Point mutations in a minibinder against a Nitrospirota response regulator

The target was a two-component system response regulator, or possibly one domain of it, from unclassified Nitrospirota.

Target sequence: MASDKDHSILIVDDEESICLLYQAELDDRGYSVRVQTDGTRAMEDIERFHPDLVILDIKMPGADGLEILDHIKSRFPDIDVILNSAYGSFRNEASARKADGYVIKSSDMTDLLKTIEKVLA

Starting binder sequence: MRTTYRDGRYEMPGNGVRVDFADPESEILAAFRELLEQARDGSREDRRAVIEAALALYFSWRAQ

This is the structural model for those sequences.
């Protein structure tokens, strides 16, 4: 597997508790992790930090994760994106198919962690 | 429980945890942070189990 210490991850999700808990686990695995809870500032953080991976919520106040995904792929095609949603209903939408991964929010982090490893491999 | 957000990161709380009881969501967040502090010196497997338990509590609360 690629070295965990060499990869940077930005989590974009308006739920602070999810950001904190994901950051704790991903830090433990050696990733360099940042969080953004205000979706309207997501592109600013991406431009500033240039992460290897963005874990991106779809439904946020004032922001649409599918629009942010489009912007990332247009401006920074080298940045991988995993959509992380409470719902599976967006998986088959055309814009969601541009993402490098799609994970349903769960207390079991297995799918998220496996998808991160696959995408960053 | 007091959280320091700096340079795009949350910092883990020290031993002087302060809880804001004016907001129920803040109480739940403080409980998550206390669980994480409890696991700080454990194995990685122990910490993941605490993190997943905290996520389970959070999702249970959110689904009400």
């Amino acid at each position: 597997m690629a070295s965990d210490k060499d990869h940077s991850i930005l989590i974009v999700d308006d739920e602070e508790s999810i950001c904190l808990l994901y950051q704790a686990e991903l830090d433990d695995r050696g990733y360099s992790v940042r969080v953004q809870t205000d979706g309207t500032r997501a592109m600013e953080d991406i431009e500033r930090f240039h992460p290897d991976l963005v874990i991106l919520d779809i439904k946020m106040p004032g922001a649409d994760g599918l629009e942010i995904l489009d912007h990332i792929k247009s401006r920074f095609p080298d940045i991988d994106v995993i959509l992380n949603s409470a719902y599976g209903s967006f998986r088959n939408e055309a814009s969601a198919r541009k993402a490098d991964g799609y994970v349903i929010k769960s207390s079991d982090m297995t799918d998220l962690l496996k998808t991160i490893e696959k995408v960053l491999a | 429980m007091r959280t320091t957000y700096r340079d795009g990161r949350y910092e883990m709380p020290g031993n002087g945890v302060r809880v804001d009881f004016a907001d129920p969501e803040s109480e739940i967040l403080a409980a998550f942070r206390e669980l994480l502090e409890q696991a700080r010196d454990g194995s990685r497997e122990d910490r993941r189990a605490v993190i997943e338990a905290a996520l389970a509590l959070y999702f249970s609360w959110r689904a009400q």

All structures and outcomes below were computed by prediction, and none was measured in an assay.

With A54G in place, the binder was predicted to hold the target more loosely than the starting design did. Ala54, in the binder's second helix, had rested against target Leu21, whereas the glycine variant could not be placed reliably on the target. Glycine lacks alanine's methyl group and favors helices less, so both packing and helix stability may have suffered. The starting design remained the running best.

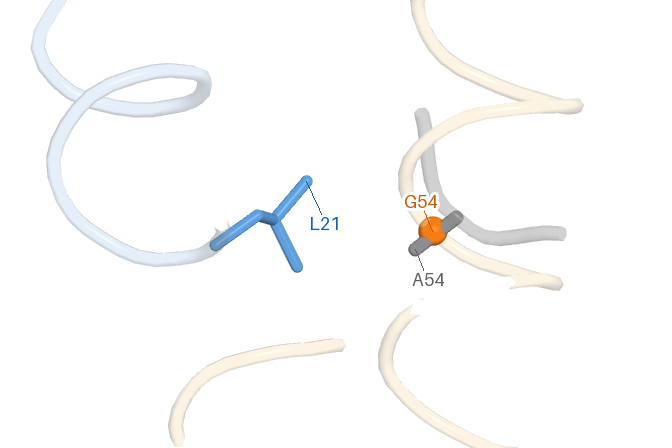
A54G beside target Leu21, with the old side chain in gray, the new one in orange and target residues in blue. In every panel, a dashed line is a polar contact in that particular model; the discussion ignores those that don't recur across predictions.

There was reason to expect that G8N would leave binding about the same. Gly8, in a binder loop, had formed a backbone hydrogen bond with target Val35, while Asn8 made no stable contact. That bond seemed to contribute little, and the mutation was not kept.

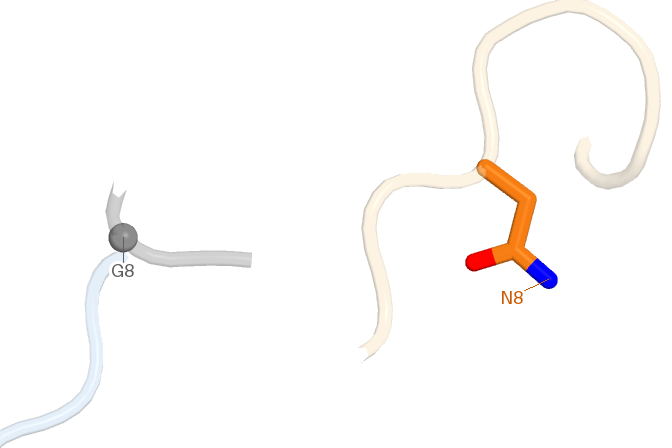
G8N, with the old binder overlaid on the new pose and no target residue near enough to draw.

For I28V, the predicted binding outlook was strongly positive. Ile28, in the binder's first helix, had made no lasting contact with the target, and the smaller valine only grazed target Ser17. So slight a contact did not explain the gain, although the shorter side chain may have let the helix settle differently. This variant became the running best.

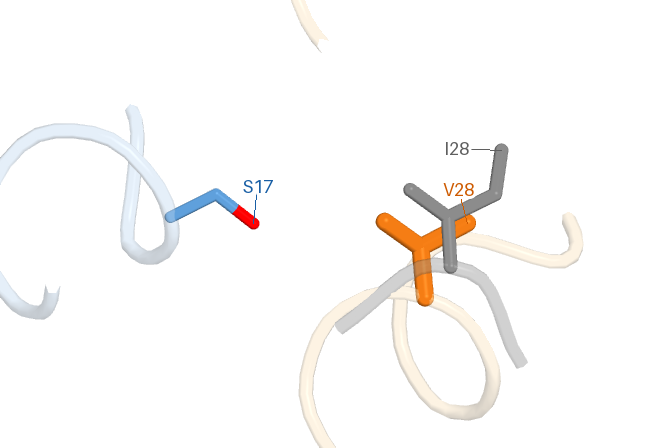
I28V beside target Ser17.

In this binder, D20S+P24N boosted predicted binding. Neither position 20, in the binder's third strand, nor position 24, in a loop, engaged the target before or after. Nearby, binder Glu25 gained hydrogen bonds to target Ser17, including its backbone, and binder Arg44 was no longer close to the similarly charged target Arg29. The benefit was presumably indirect and could not be assigned to either mutation alone. Both were carried forward.

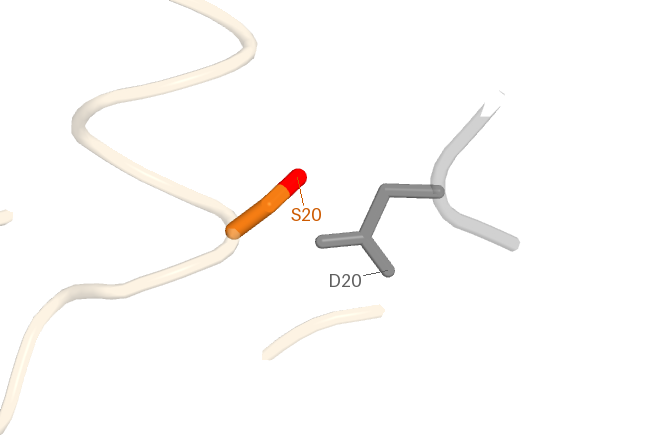
D20S, with the old binder overlaid on the new pose and no target residue near enough to draw.

Carrying D41P, the modelled complex appeared far less stable than the running best. This binder loop position had no stable target contact with either residue. Binder Glu52 gained packing against target Asp108, and binder Glu25 lost its bond to the backbone of target Ser17, modest changes for so large a loss. Proline may have strained the loop joining the two helices. The mutation was dropped.

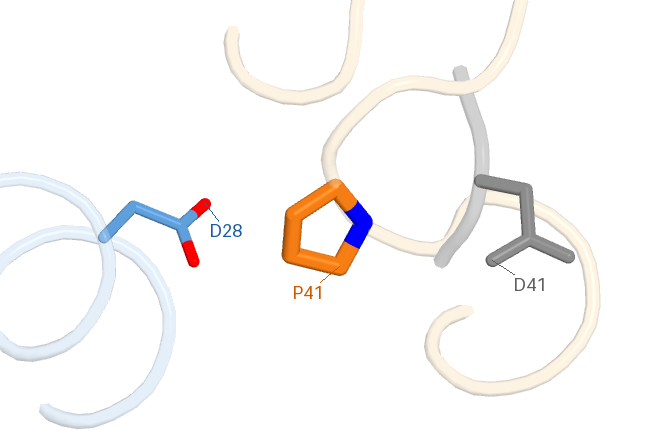
D41P near target Asp28, with the old binder overlaid on the new pose.

Y58V made predicted binding much weaker. Tyr58, in the binder's second helix, had hydrogen-bonded to target Glu15 and packed against Glu15, Ser17 and Ile18. Valine, with neither the reach nor the hydroxyl, touched only Ser17. Binder Leu29, Phe32 and Arg33 also lost contacts with target Glu16, Ser17 and Leu20, respectively, suggesting that the tyrosine helped seat the first helix too. Tyr58 was retained.

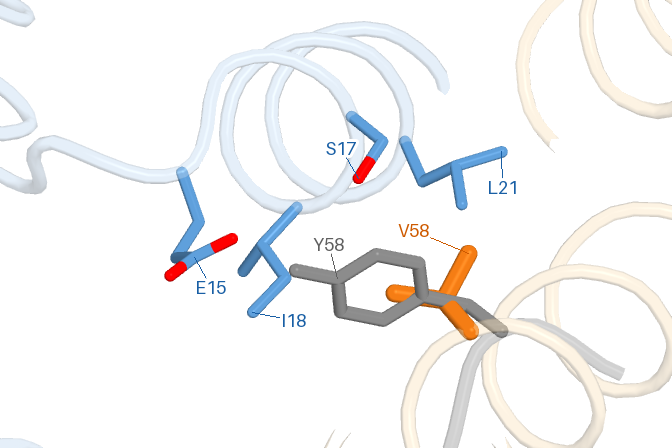
Y58V among target Glu15, Ser17, Ile18 and Leu21.

Once P13A was introduced, the binder was expected to grip the target more tightly. Position 13, in the binder's second strand, stayed out of the interface with either residue. Binder Arg48 gained a salt bridge to target Glu25, while the binder's own Glu25 lost its hydrogen bonds to target Ser17 and binder Leu29 left target Leu20. Those hydrogen bonds thus seemed dispensable. The new bridge may have helped, as may a strand freed of proline, which cannot donate a backbone hydrogen bond. P13A joined the running best.

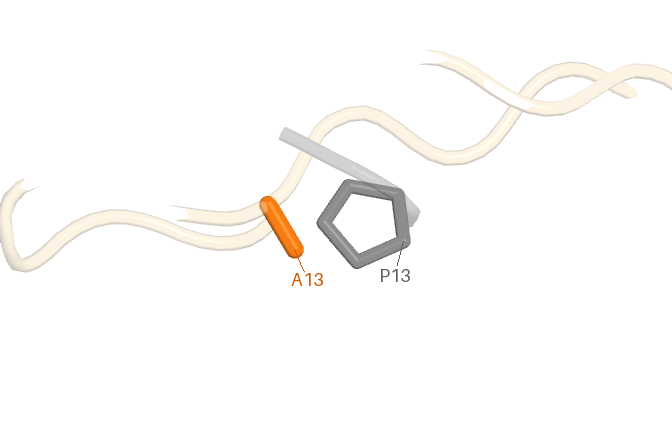
P13A, with no target residue near enough to draw.

There was reason to expect that F32I would make binding neither stronger nor weaker. Phe32, in the binder's first helix, had packed against target Ser17 and Leu21, and isoleucine kept both and added Leu20. Elsewhere, binder Arg47 stopped packing on target Asp28, binder Ile51 left target Leu21, and binder Glu52 moved clear of the negative charge of target Asp108. An aromatic ring appeared unnecessary at position 32, but the running best was unchanged.

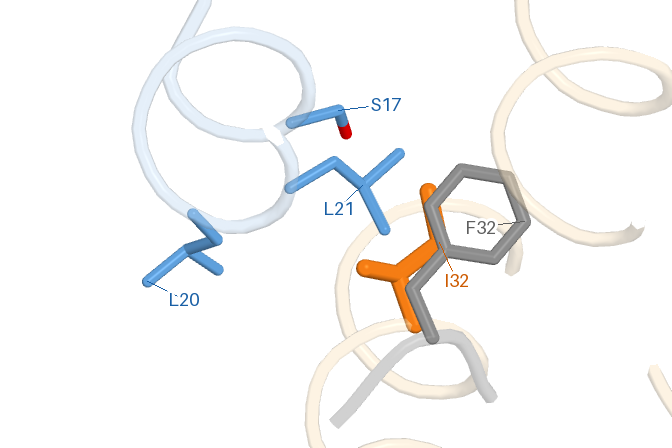
F32I beside target Ser17, Leu20 and Leu21.

The predicted outlook for Y58V+F59W was strongly negative. In the binder's second helix, Tyr58 had engaged target Glu15, Ser17 and Ile18, while Phe59 had lain against target Ile18 and the loop residues Lys105, Ser106 and Ser107. The variant gave no dependable binding pose. Because Y58V alone had been very damaging in an earlier background, the result showed only that tryptophan did not rescue it. Neither mutation was kept.

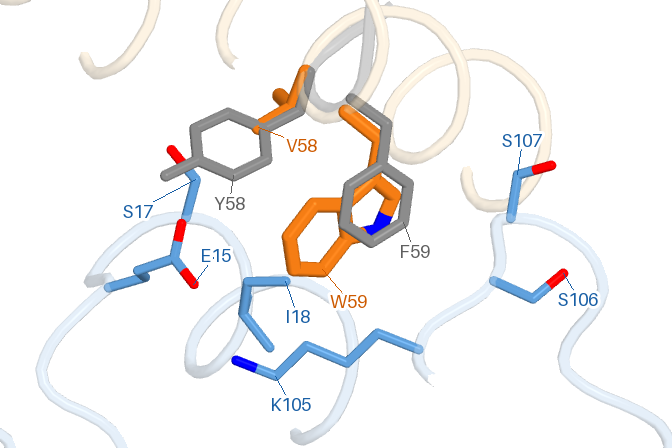
Y58V+F59W overlaid on the earlier design's pose, with target Glu15, Ser17, Ile18, Lys105, Ser106 and Ser107.

In this binder, L55I reduced predicted binding. Leu55, midway along the second helix, had packed against target Leu21, Tyr22, Ser107 and Met109, and isoleucine no longer reached Tyr22. Among other shifts, binder Arg48 lost its salt bridge to target Glu25, and binder Glu52 drew near that same acid. Isoleucine matches leucine in size but branches closer to the backbone, so the site probably selected for shape as well as hydrophobicity. Leu55 was retained.

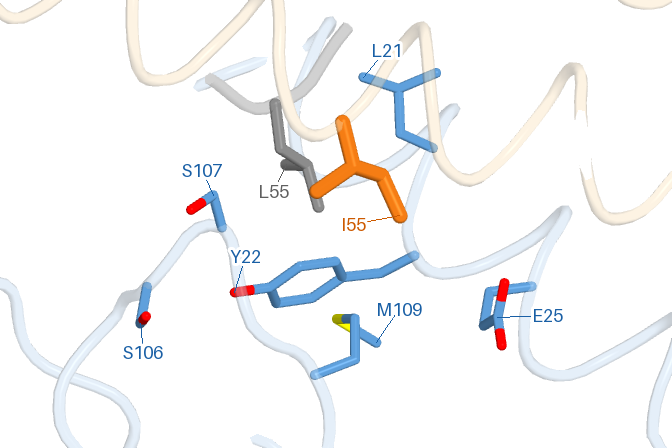
L55I among target Leu21, Tyr22, Glu25, Ser106, Ser107 and Met109.

Carrying F59V, the predicted complex appeared less stable than the running best. The ring of binder Phe59 had spanned target Ile18, Lys105, Ser106 and Ser107, of which valine reached only Ser106. The salt bridge from binder Arg48 to target Glu25 also disappeared, as did the hydrogen bond from binder Glu52 to the backbone of target Met109. Valine was apparently too small to bridge the target's helix and loop, and it was not kept.

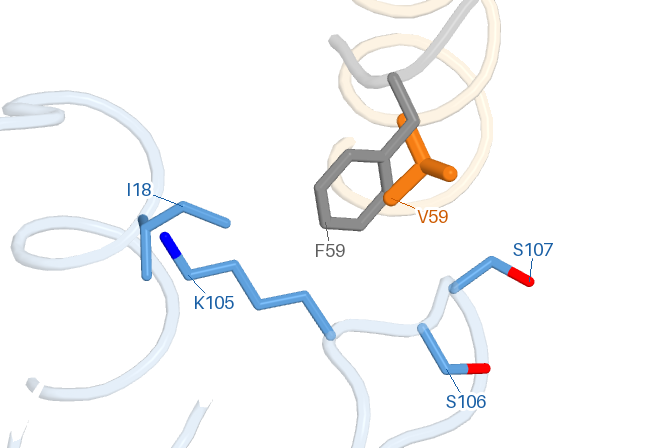
F59V beside target Ile18, Lys105, Ser106 and Ser107.

R47F+L55M made the computed binding far weaker. In the binder's second helix, Arg47 had formed a salt bridge with target Asp28, whereas phenylalanine only packed against Asp28 and Ala24. Met55 kept all of leucine's partners and added target Ile18. Binder Arg44 and Arg48 now paired with target Asp28, with Arg48 giving up target Glu25, and binder Ile51 left target Leu21. An uncharged ring beside an acid, or the flexibility of methionine, could have been costly, but the two were not separated. Both mutations were discarded.

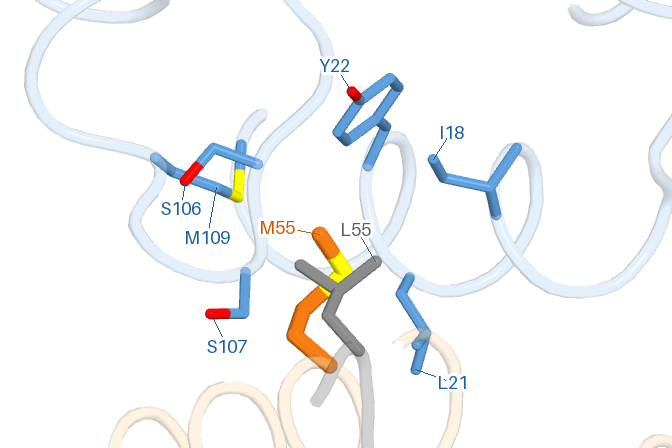
L55M among target Ile18, Leu21, Tyr22, Ser106, Ser107 and Met109.

With L36D+E52M in place, the binder was predicted to hold the target far more loosely. Leu36, in the first helix, had covered target Leu20, Leu21 and Ala24. Glu52, in the second, had packed against target Ser107 and hydrogen-bonded to the backbone of Met109. No trustworthy pose emerged for the variant. Placing a charged aspartate on a hydrophobic patch was a plausible cause, although neither mutation was tested alone. The running best stood.

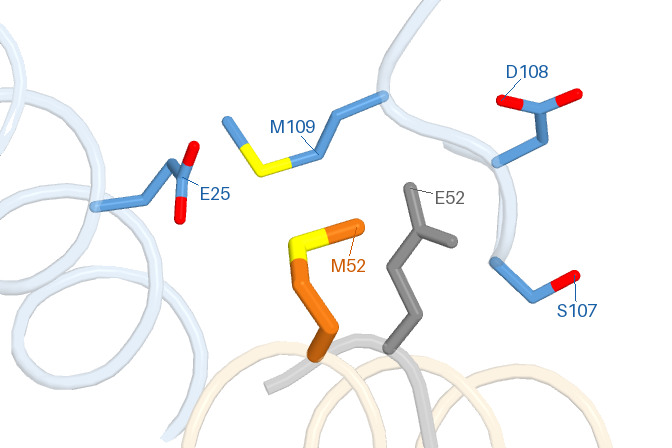
E52M near target Glu25, Ser107, Asp108 and Met109.

There was reason to expect that E52R+R62Y would weaken binding. Binder Glu52 had sat near the negative charge of target Asp108, yet arginine formed no salt bridge there and lost the contacts with Ser107 and Met109. Arg62, late in the binder's second helix, had formed a salt bridge with target Glu15, which tyrosine merely brushed. Binder Tyr58 also stopped packing on Glu15, and binder Ile51 left target Leu21. The looser hold on Glu15 may have mattered, but the pair shared a single outcome and was dropped.

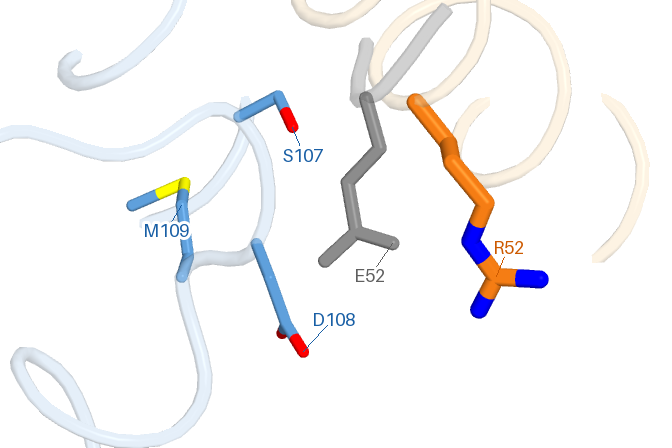
E52R near target Ser107, Asp108 and Met109.

For E52Q, the predicted binding outlook was neutral. Glutamine removed the binder's negative charge beside target Asp108 but also lost the contacts with Ser107 and Met109, and binder Arg47 and Ile51 shed some packing. Relief from repulsion may have offset these losses, or the contacts may have been worth little. Either reading shifted suspicion in the two preceding variants toward L36D and R62Y, without clearing methionine or arginine at position 52. Glu52 stayed in the running best.

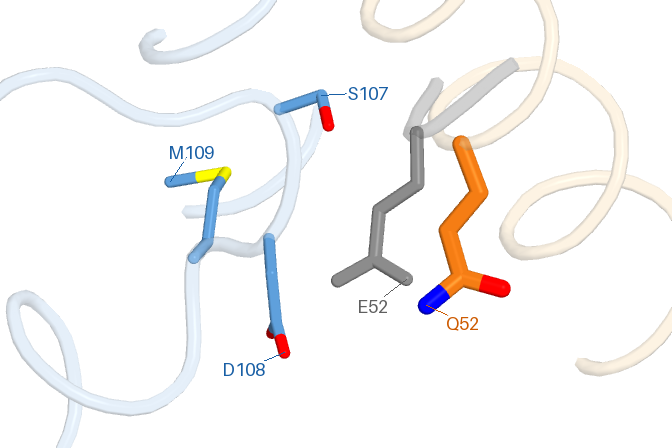
E52Q near target Ser107, Asp108 and Met109.

In this binder, F32R+L55H sharply reduced predicted binding. Binder Phe32 and Leu55 had both packed on target Leu21, one from each helix, with Leu55 also reaching Tyr22, Ser107 and Met109. The variant could not be positioned with confidence. Charged or polar side chains probably suited this largely nonpolar surface poorly, although the share of each was unknown. Neither was kept.

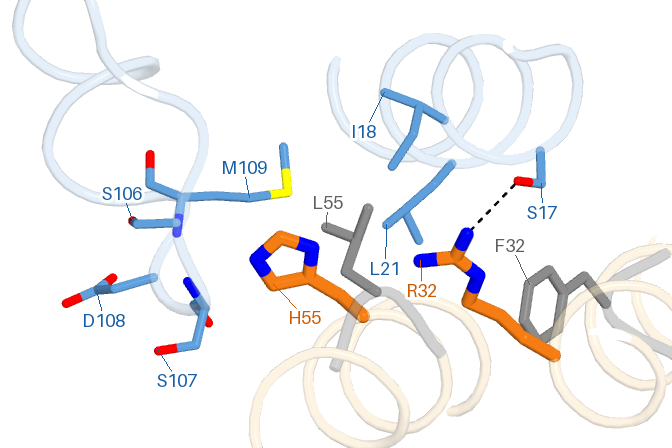
F32R+L55H with target Ser17, Ile18, Leu21, Ser106, Ser107, Asp108 and Met109.

Carrying F32L, the modelled complex appeared less stable than the running best. Leucine at binder position 32 kept the contact with target Leu21 but lost Ser17. The accompanying changes at binder Arg47, Ile51 and Glu52 had also occurred with the neutral F32I, so they were unlikely to explain the decline. Phenylalanine and isoleucine both reached Ser17, suggesting that coverage beyond Leu21 mattered. The mutation was not kept.

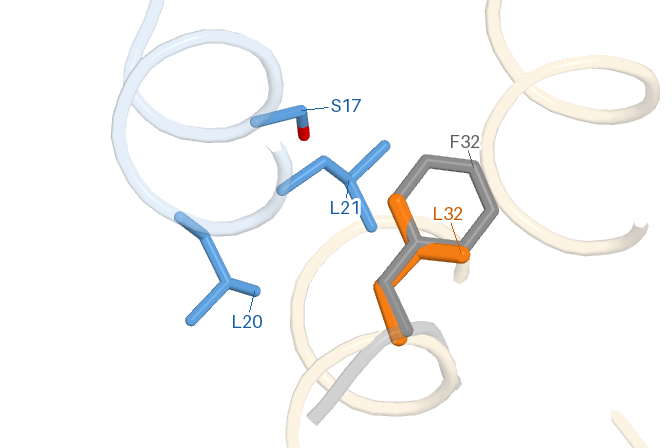
F32L beside target Ser17, Leu20 and Leu21.

The best design overall carried P13A+D20S+P24N+I28V. It was predicted to bind far better than the starting design, through a confidently modelled interface.

Final binder sequence: MRTTYRDGRYEMAGNGVRVSFADNESEVLAAFRELLEQARDGSREDRRAVIEAALALYFSWRAQ

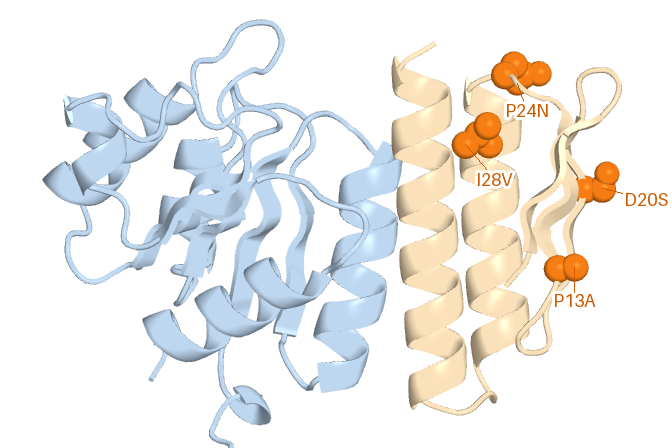
The final complex, with the target in pale blue, the binder in pale orange and side chains that differ from the start as orange spheres.

The predictions favored a binder that presented two helices to the target's helical surface around Leu21 and to the loop from Lys105 to Asp108. The starting contacts from the binder's first two strands and their loop were absent from the final interface. Hydrophobic binder residues surrounded target Leu21: Phe32, Leu36, Ile51, Ala54 and Leu55. Shape counted, with phenylalanine or isoleucine preferred to leucine at 32, leucine to isoleucine at 55, and alanine to glycine at 54. Large rings were preferred to valine at 58 and 59, where Tyr58 bonded to target Glu15 and Phe59 spanned target Ile18 and the loop.

Around this core, binder Arg47, Arg48 and Arg62 paired with target Asp28, Glu25 and Glu15, respectively, although their individual worth was not isolated. Binder position 52 accepted glutamate or glutamine. The predictions argued against shrinking the aromatic anchors, placing proline at binder position 41 and, on the evidence of paired mutations, putting polar or charged residues in the core. Every predicted gain came from positions with little or no target contact, suggesting that it paid to preserve the core and adjust the scaffold supporting it.